# Side-chain replacements in a minibinder against a Bacillus IDEAL domain-containing protein

The starting design was an 89-residue helical minibinder that lay with its second and third helices against a largely helical surface of an IDEAL domain-containing protein from Bacillus.

Target sequence, possibly a single domain of the protein: MLPHTCRVGDLVEVIEYAHECHGCIGKIVKKSDIQITVDFNGKLIDCLPSSLILKARVGSTKYKALAETIEASQTRNLTREDFNDLINYALDIRDFEWAYELKQRRDS

Starting binder sequence: GSSMSLEEAEAELERLIREGEVSEEAIIEVASLMYEAIAREASPELRLEQGENFAEILKEGESYREIAENMVELAKEYIVKLAAEKAAQ

Predicted structure:
């Protein structure tokens, strides 16, 4: 089950066996009251939180290692614009600590 | 609604400082209102710049009074920048 503290940018895995993306890892790009939108290498899928498990939070050491592994199997990287979108989302939900962490990562 | 202008947010911060009412909760509330005020009128670049500066002030401040004082200075800066941005249209 996906924790309530998940954020846009976090990496999640689909654990729902019947889901078309079962076993895939993607990036949260949007949260709503009842659904999580996940980017699976350019394919955006709306998922129930019960279908997902948290793999890595944005800014964690796990995130960097996992993102590099996914990148090697896919051709996508987080761009400066991706970080800016995440920072804007963090600000919109009043998570200023996360916004600061994202800024530090973007500028590193 | 209960939206607040950037000038009103500056005044509220100054009131909080004057009356010794600076707390984490009060600062986060006013920071949210300032961000919303900028978001209504600013270019995406100015909006992002202000938000990043707020996040930095909150992270790096040594006391809530210092944070509030720095937020007042940020508000004054962005009042001027927003006016300059509009004049350049």
């Amino acid at each position: 089950m996906l924790p309530h503290t998940c954020r846009v940018g976090d990496l999640v895995e689909v654990i729902e066996y019947a889901h078309e993306c079962h076993g895939c890892i993607g990036k949260i790009v949007k949260k709503s009251d009842i659904q999580i939108t996940v980017d699976f290498n350019g394919k955006l899928i709306d998922c129930l939180p019960s279908s997902l498990i948290l793999k890595a939070r944005v800014g964690s050491t796990k995130y960097k290692a996992l993102a590099e592994t996914i990148e090697a199997s896919q051709t996508r990287n987080l761009t400066r614009e991706d970080f800016n979108d995440l920072i804007n989302y963090a600000l919109d939900i009043r998570d200023f600590e996360w916004a600061y962490e994202l800024k530090q990562r973007r500028d590193s | 609604g209960s939206s607040m202008s950037l000038e009103e947010a500056e005044a509220e911060l100054e009131r909080l400082i004057r009356e010794g009412e600076v707390s984490e909760e009060a600062i986060i509330e006013v920071a949210s209102l300032m961000y919303e005020a900028i978001a209504r009128e600013a270019s995406p670049e100015l909006r992002l710049e202000q938000g990043e500066n707020f996040a930095e002030i909150l992270k790096e401040g040594e006391s809530y009074r210092e944070i509030a004082e720095n937020m007042v200075e940020l508000a004054k800066e962005y009042i001027v920048k927003l006016a300059a941005e509009k004049a350049a249209q």

From binder helix 2, Ala31 rested on target Phe96, Ser32 hydrogen-bonded to the target loop residue Arg94, and Tyr35 met target Leu91 and Asp92. Helix 3 supplied the remaining contacts, from Arg47 and Leu48 near one end to a cluster around target Phe96 and Tyr100 at the other.

All structures and effects described here were computed by structure prediction, not measured, and real binding may differ. Each variant was built on and compared with the current lead, initially the starting design, and every replacement was in the binder.

## Arg47Val

Arg47, in helix 3, formed a salt bridge with target Asp92. With Arg47Val applied, predicted binding was reduced. The variant could not be placed confidently on the target, but a short, uncharged valine would presumably forfeit the pairing with that carboxylate.

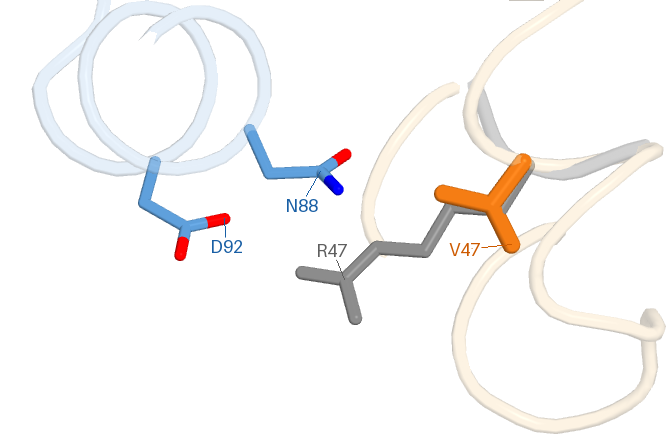
Arg47Val laid onto the earlier pose near target Asn88 and Asp92, with the old side chain gray, the new one orange and target residues blue. These views use one predicted model apiece and draw its polar contacts as dashes; the text follows the consensus of the predictions, so the two can differ.

## Leu48Phe

Leu48, also in helix 3, lay against target Asn84 and Ile87. The modelling of Leu48Phe pointed to a probable loss in affinity. No reliable binding geometry emerged, and the larger, rigid ring may have fitted poorly where leucine sat.

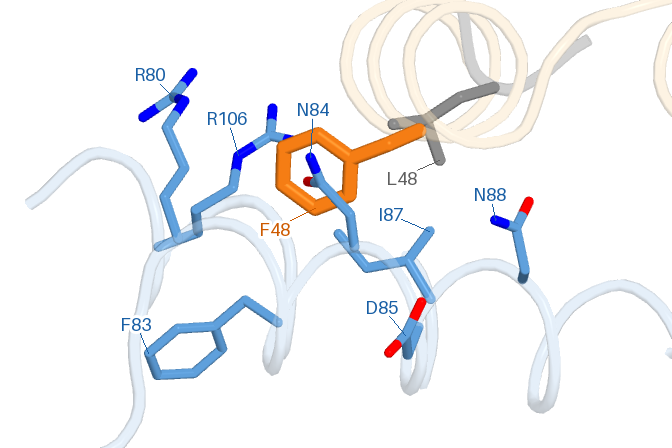
Leu48Phe superimposed on the earlier pose, with target residues including Asn84, Ile87 and Asn88.

## Glu36Asp

Glu36, in helix 2, only grazed target Arg94. Introduced into this binder, Glu36Asp was predicted to be about neutral and was not retained. The aspartate formed a salt bridge with that arginine, but such a pair may gain little when it competes with water.

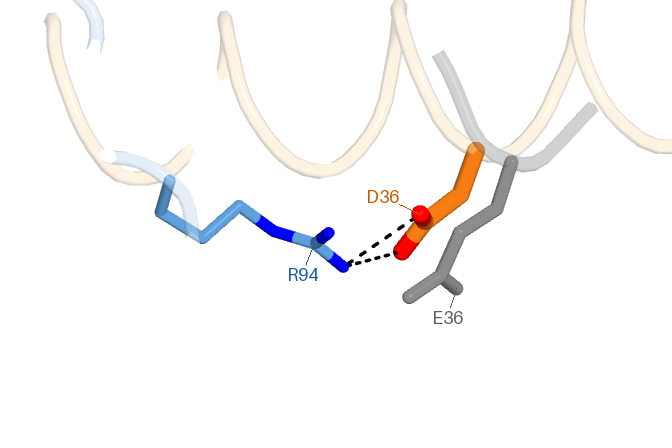
Glu36Asp beside target Arg94.

## Glu52Ile

Glu52, in helix 3, leaned on target Lys103 and formed a salt bridge with target Arg106. Computed affinity for Glu52Ile was improved, and this variant became the current lead.

Ile52 packed against target Ile87 and Lys103. Elsewhere, binder Glu56 gained a salt bridge to that lysine, while binder Tyr35 lost its hydrogen bond to target Asp92. An isoleucine and the hydrocarbon stem of a lysine offer a largely nonpolar surface, which probably suited a branched aliphatic partner better than a carboxylate.

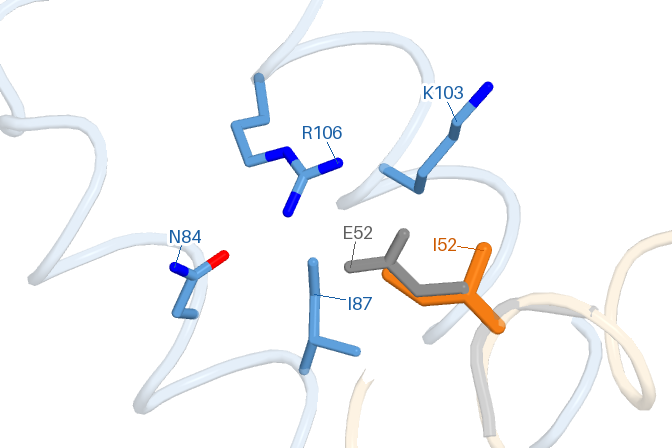
Glu52Ile among target Asn84, Ile87, Lys103 and Arg106.

## Arg47Pro

In the current lead, Arg47 still paired with target Asp92. The Arg47Pro variant was predicted to bind far worse, and its placement was uncertain. Like valine, proline removes the charge, and it may also have distorted helix 3 because it lacks a backbone amide hydrogen.

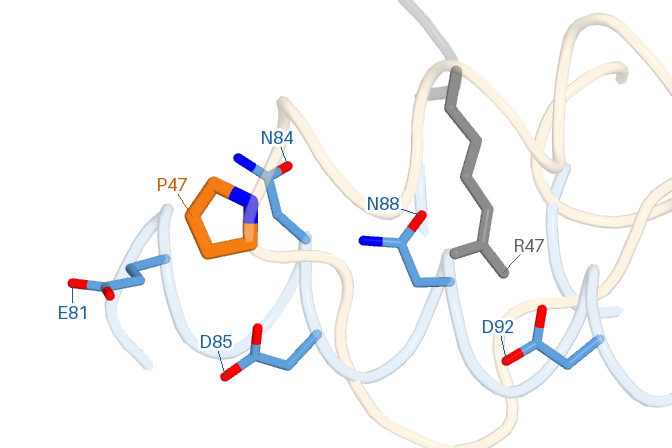
Arg47Pro laid onto the earlier pose, with target residues including Asn84, Asn88 and Asp92.

## Ala55Glu

Ala55, in helix 3, sat against target Phe96 and Tyr100. With Ala55Glu in place, expected binding fell sharply. No dependable complex was obtained, although burying a longer, charged side chain against aromatic rings would plausibly be costly.

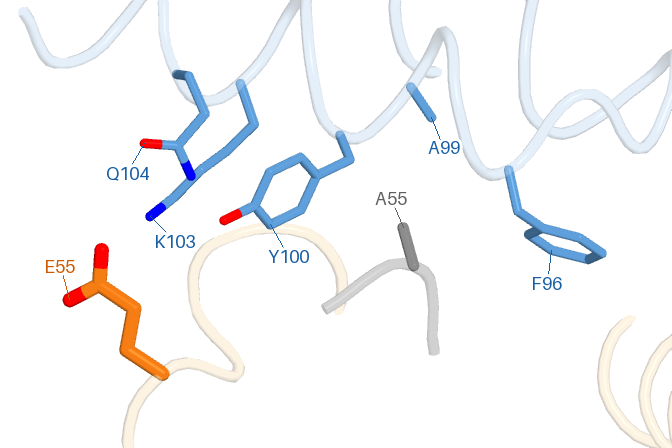
Ala55Glu overlaid on the earlier pose, near target Phe96, Ala99, Tyr100 and Lys103.

## Ser32Met/Ala55Gly

Ser32 in helix 2 touched target Arg94, and Ala55 in helix 3 touched target Phe96 and Tyr100. Introduced together, Ser32Met/Ala55Gly amounted to a large setback for predicted binding and left the binder's position unresolved. Methionine may have crowded the target loop, and glycine may have weakened both packing and helix, but their effects could not be separated.

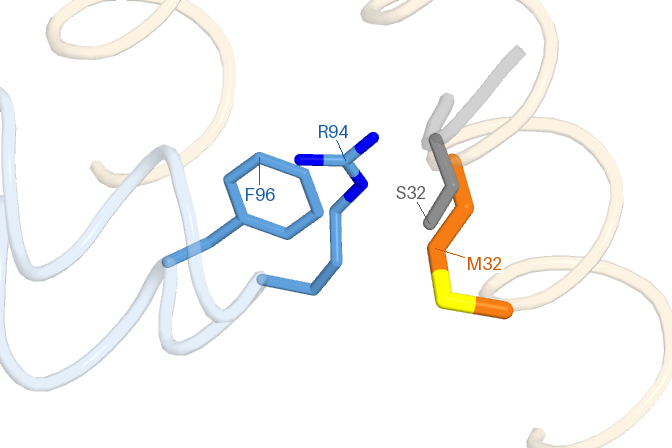
Ser32Met with target Arg94 and Phe96.

## Ile28Arg/Lys59Val

Ile28, in helix 2, had no consistent contact with the target, whereas Lys59, in helix 3, formed a salt bridge with target Glu97 and lay on target Tyr100. Predicted affinity for Ile28Arg/Lys59Val was improved, and both replacements joined Glu52Ile in the current lead.

Arg28 now supplied the salt bridge to target Glu97, and Val59 packed against target Glu97 and Tyr100. Binder Ser32 and Tyr35 regained their hydrogen bonds to target Arg94 and Asp92, respectively, and binder Phe54 came to rest on target Phe96. Dividing charge pairing and packing between two positions may have seated the binder better, though neither replacement was tested alone.

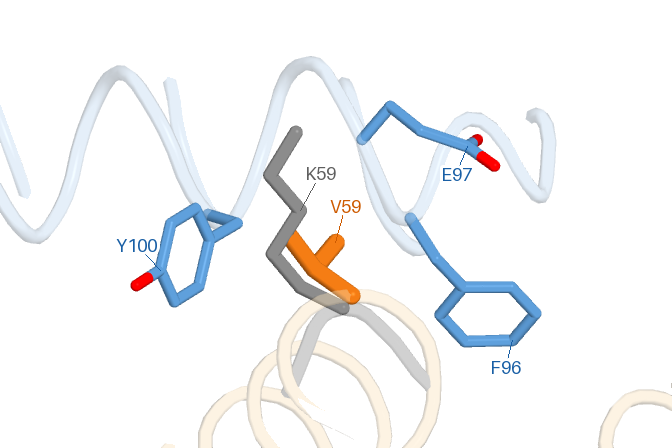
Lys59Val with target Phe96, Glu97 and Tyr100.

## Ala55Val

The methyl group of Ala55 still met target Phe96 and Tyr100. The Ala55Val variant was expected to bind less well. Valine touched the same rings, but binder Val59 lost contact with target Glu97, suggesting that even modest added bulk shifted this part of helix 3.

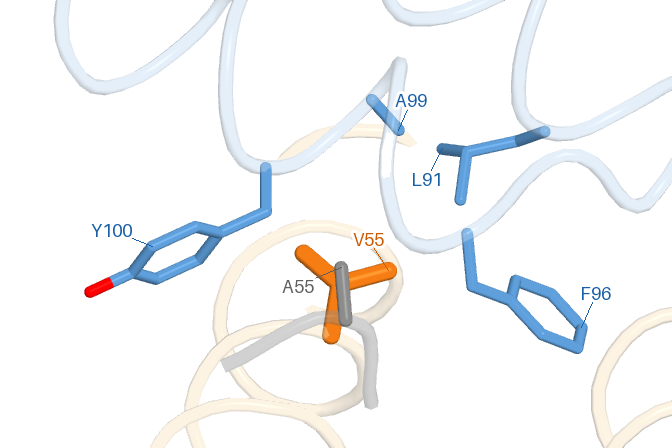
Ala55Val among target Leu91, Phe96, Ala99 and Tyr100.

## Phe54Leu

Phe54, in helix 3, rested on target Phe96. With Phe54Leu applied, modelled binding was enhanced, and the replacement was carried into the current lead.

Leu54 kept that contact, while binder Ala55 no longer touched target Tyr100. These contacts do not explain the gain. Leucine, being smaller and more favorable in a helix, may simply have fitted more comfortably beside the target's ring.

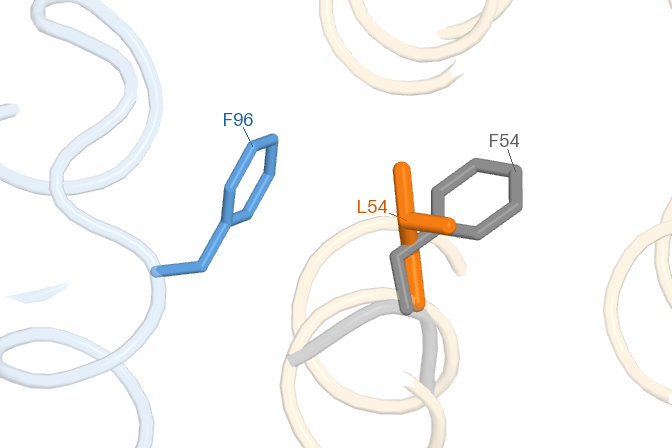
Phe54Leu beside target Phe96.

## Ser32Trp/Ala55Ile

Ser32 lay against target Arg94, with hydrogen bonding that also involved the backbone, and Ala55 touched target Phe96. The prediction for Ser32Trp/Ala55Ile suggested a large loss in affinity.

Trp32 contacted target Arg94 and Phe96 without the hydrogen bonds, and Ile55 reached target Phe96, Ala99 and Tyr100. Binder Arg28 also met target Phe96, and binder Glu29 paired with target Arg94. However, binder Ile52, Leu54 and Glu56 lost their packing against target Ile87, Phe96 and Tyr100, respectively. Together the bulkier residues probably displaced helix 3, at a cost the new contacts did not repay.

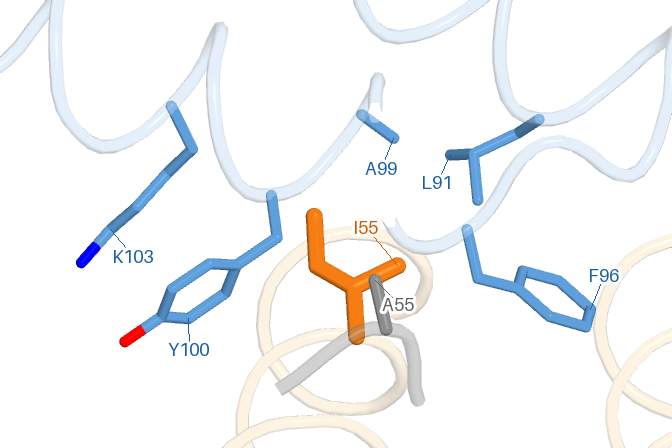
Ala55Ile among target Leu91, Phe96, Ala99, Tyr100 and Lys103.

## Glu36Arg/Leu54Pro

Glu36 made only glancing contact with target Arg94, while Leu54 lay on target Phe96. Introduced into the current lead, Glu36Arg/Leu54Pro was a severe setback for computed binding, and no trustworthy arrangement was found. Proline could have disrupted helix 3, and the new arginine could have been repelled by target Arg94, but neither cause was isolated.

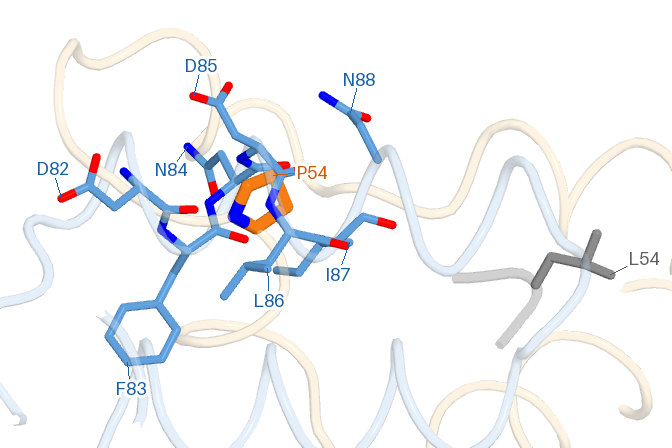
Leu54Pro laid onto the earlier pose, with target residues Asp82 through Asn88.

## Glu45Lys

Glu45, in helix 3, made no lasting contact with the target. Predicted affinity for Glu45Lys was essentially unaltered, and the current lead was kept. Lysine likewise found no steady partner, which probably explains why the charge reversal was tolerated.

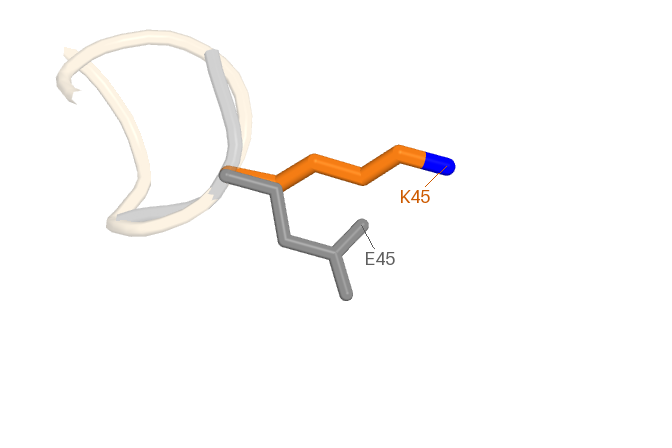
Glu45Lys, with no target residue near enough to be drawn.

## Ile52Tyr

Ile52 was seated against target Ile87 and Lys103. The Ile52Tyr variant was modelled as binding far worse. Tyrosine retained only the lysine contact, and binder Glu56 lost its salt bridge to that residue. Taken with the original glutamate, this suggested that the site favored a compact aliphatic shape over either a charge or a large ring.

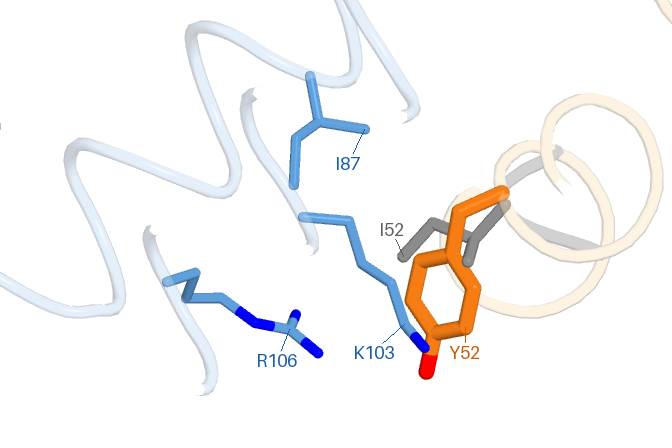
Ile52Tyr with target Ile87, Lys103 and Arg106.

## Ala55Trp

In the current lead, Ala55 contacted target Phe96. With Ala55Trp applied, predicted binding was greatly reduced, and the binder could not be positioned reliably. The indole was presumably too large for so close an approach, consistent with the results for valine and glutamate.

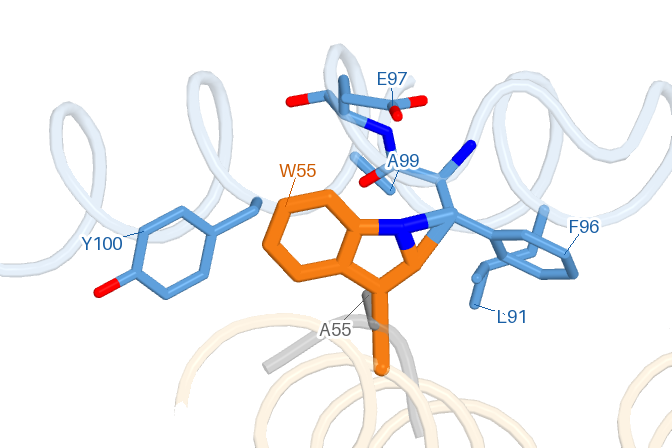
Ala55Trp superimposed on the earlier pose, near target Leu91, Phe96, Glu97, Ala99 and Tyr100.

## Leu48Pro

Leu48 still lay against target Asn84 and Ile87. The modelling of Leu48Pro indicated a probable large loss in affinity, with no well-defined complex. Proline likely removed leucine's packing and disturbed helix 3 as well.

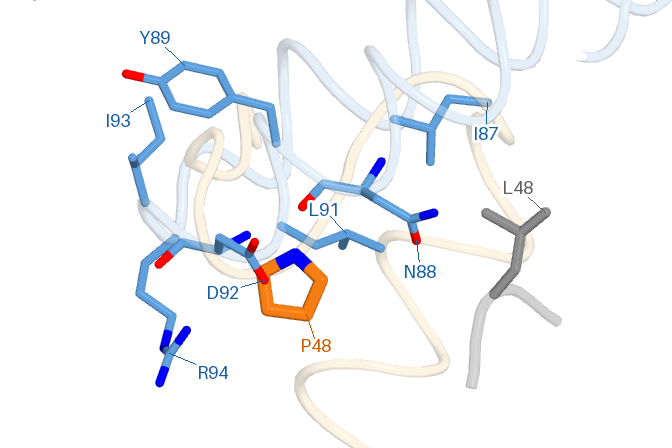
Leu48Pro overlaid on the earlier pose, with target residues including Ile87, Asn88, Leu91 and Asp92.

## Ile28Arg/Glu52Ile/Phe54Leu/Lys59Val

The best design overall carried Ile28Arg/Glu52Ile/Phe54Leu/Lys59Val. It was predicted to bind far better than the starting design, and its interface was modelled with confidence.

Final binder sequence: GSSMSLEEAEAELERLIREGEVSEEAIREVASLMYEAIAREASPELRLEQGINLAEILVEGESYREIAENMVELAKEYIVKLAAEKAAQ

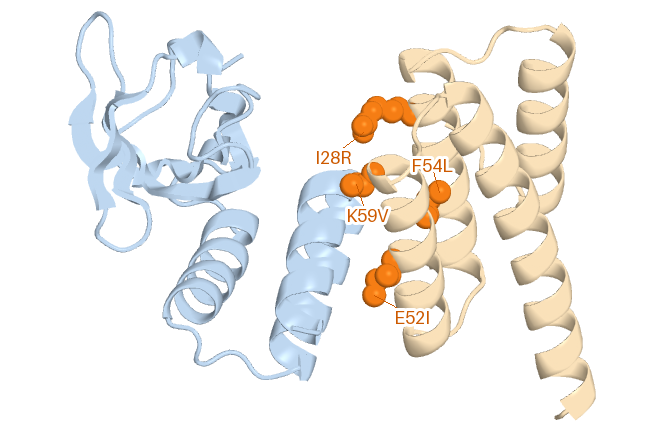
The whole final complex, with the target pale blue, the binder pale orange and side chains that differ from the start as orange spheres.

## What the predictions favored

The predictions favored compact nonpolar side chains on the target's hydrophobic surface. Binder Ala31, Leu54, Ala55 and Leu58 surrounded target Phe96, binder Leu48 and Ile52 covered target Ile87, and binder Val59 lay on target Tyr100. Leucine was preferred to phenylalanine at binder positions 48 and 54, isoleucine to glutamate or tyrosine at 52, and alanine to every larger residue tried alone at 55.

Polar partners bordered this patch: binder Arg28 and Glu56 formed salt bridges with target Glu97 and Lys103, and binder Ser32, Tyr35 and Glu60 hydrogen-bonded to target Arg94, Asp92 and Tyr100, respectively. Arginine was favored over valine or proline at binder position 47, although its salt bridge was not among the final contacts.

The predictions argued against bulk or charge at binder position 55, aromatic rings at the aliphatic sites tested, and proline in helix 3. Additional contacts did not by themselves raise expected affinity, and a close fit along helix 3 appeared to matter more.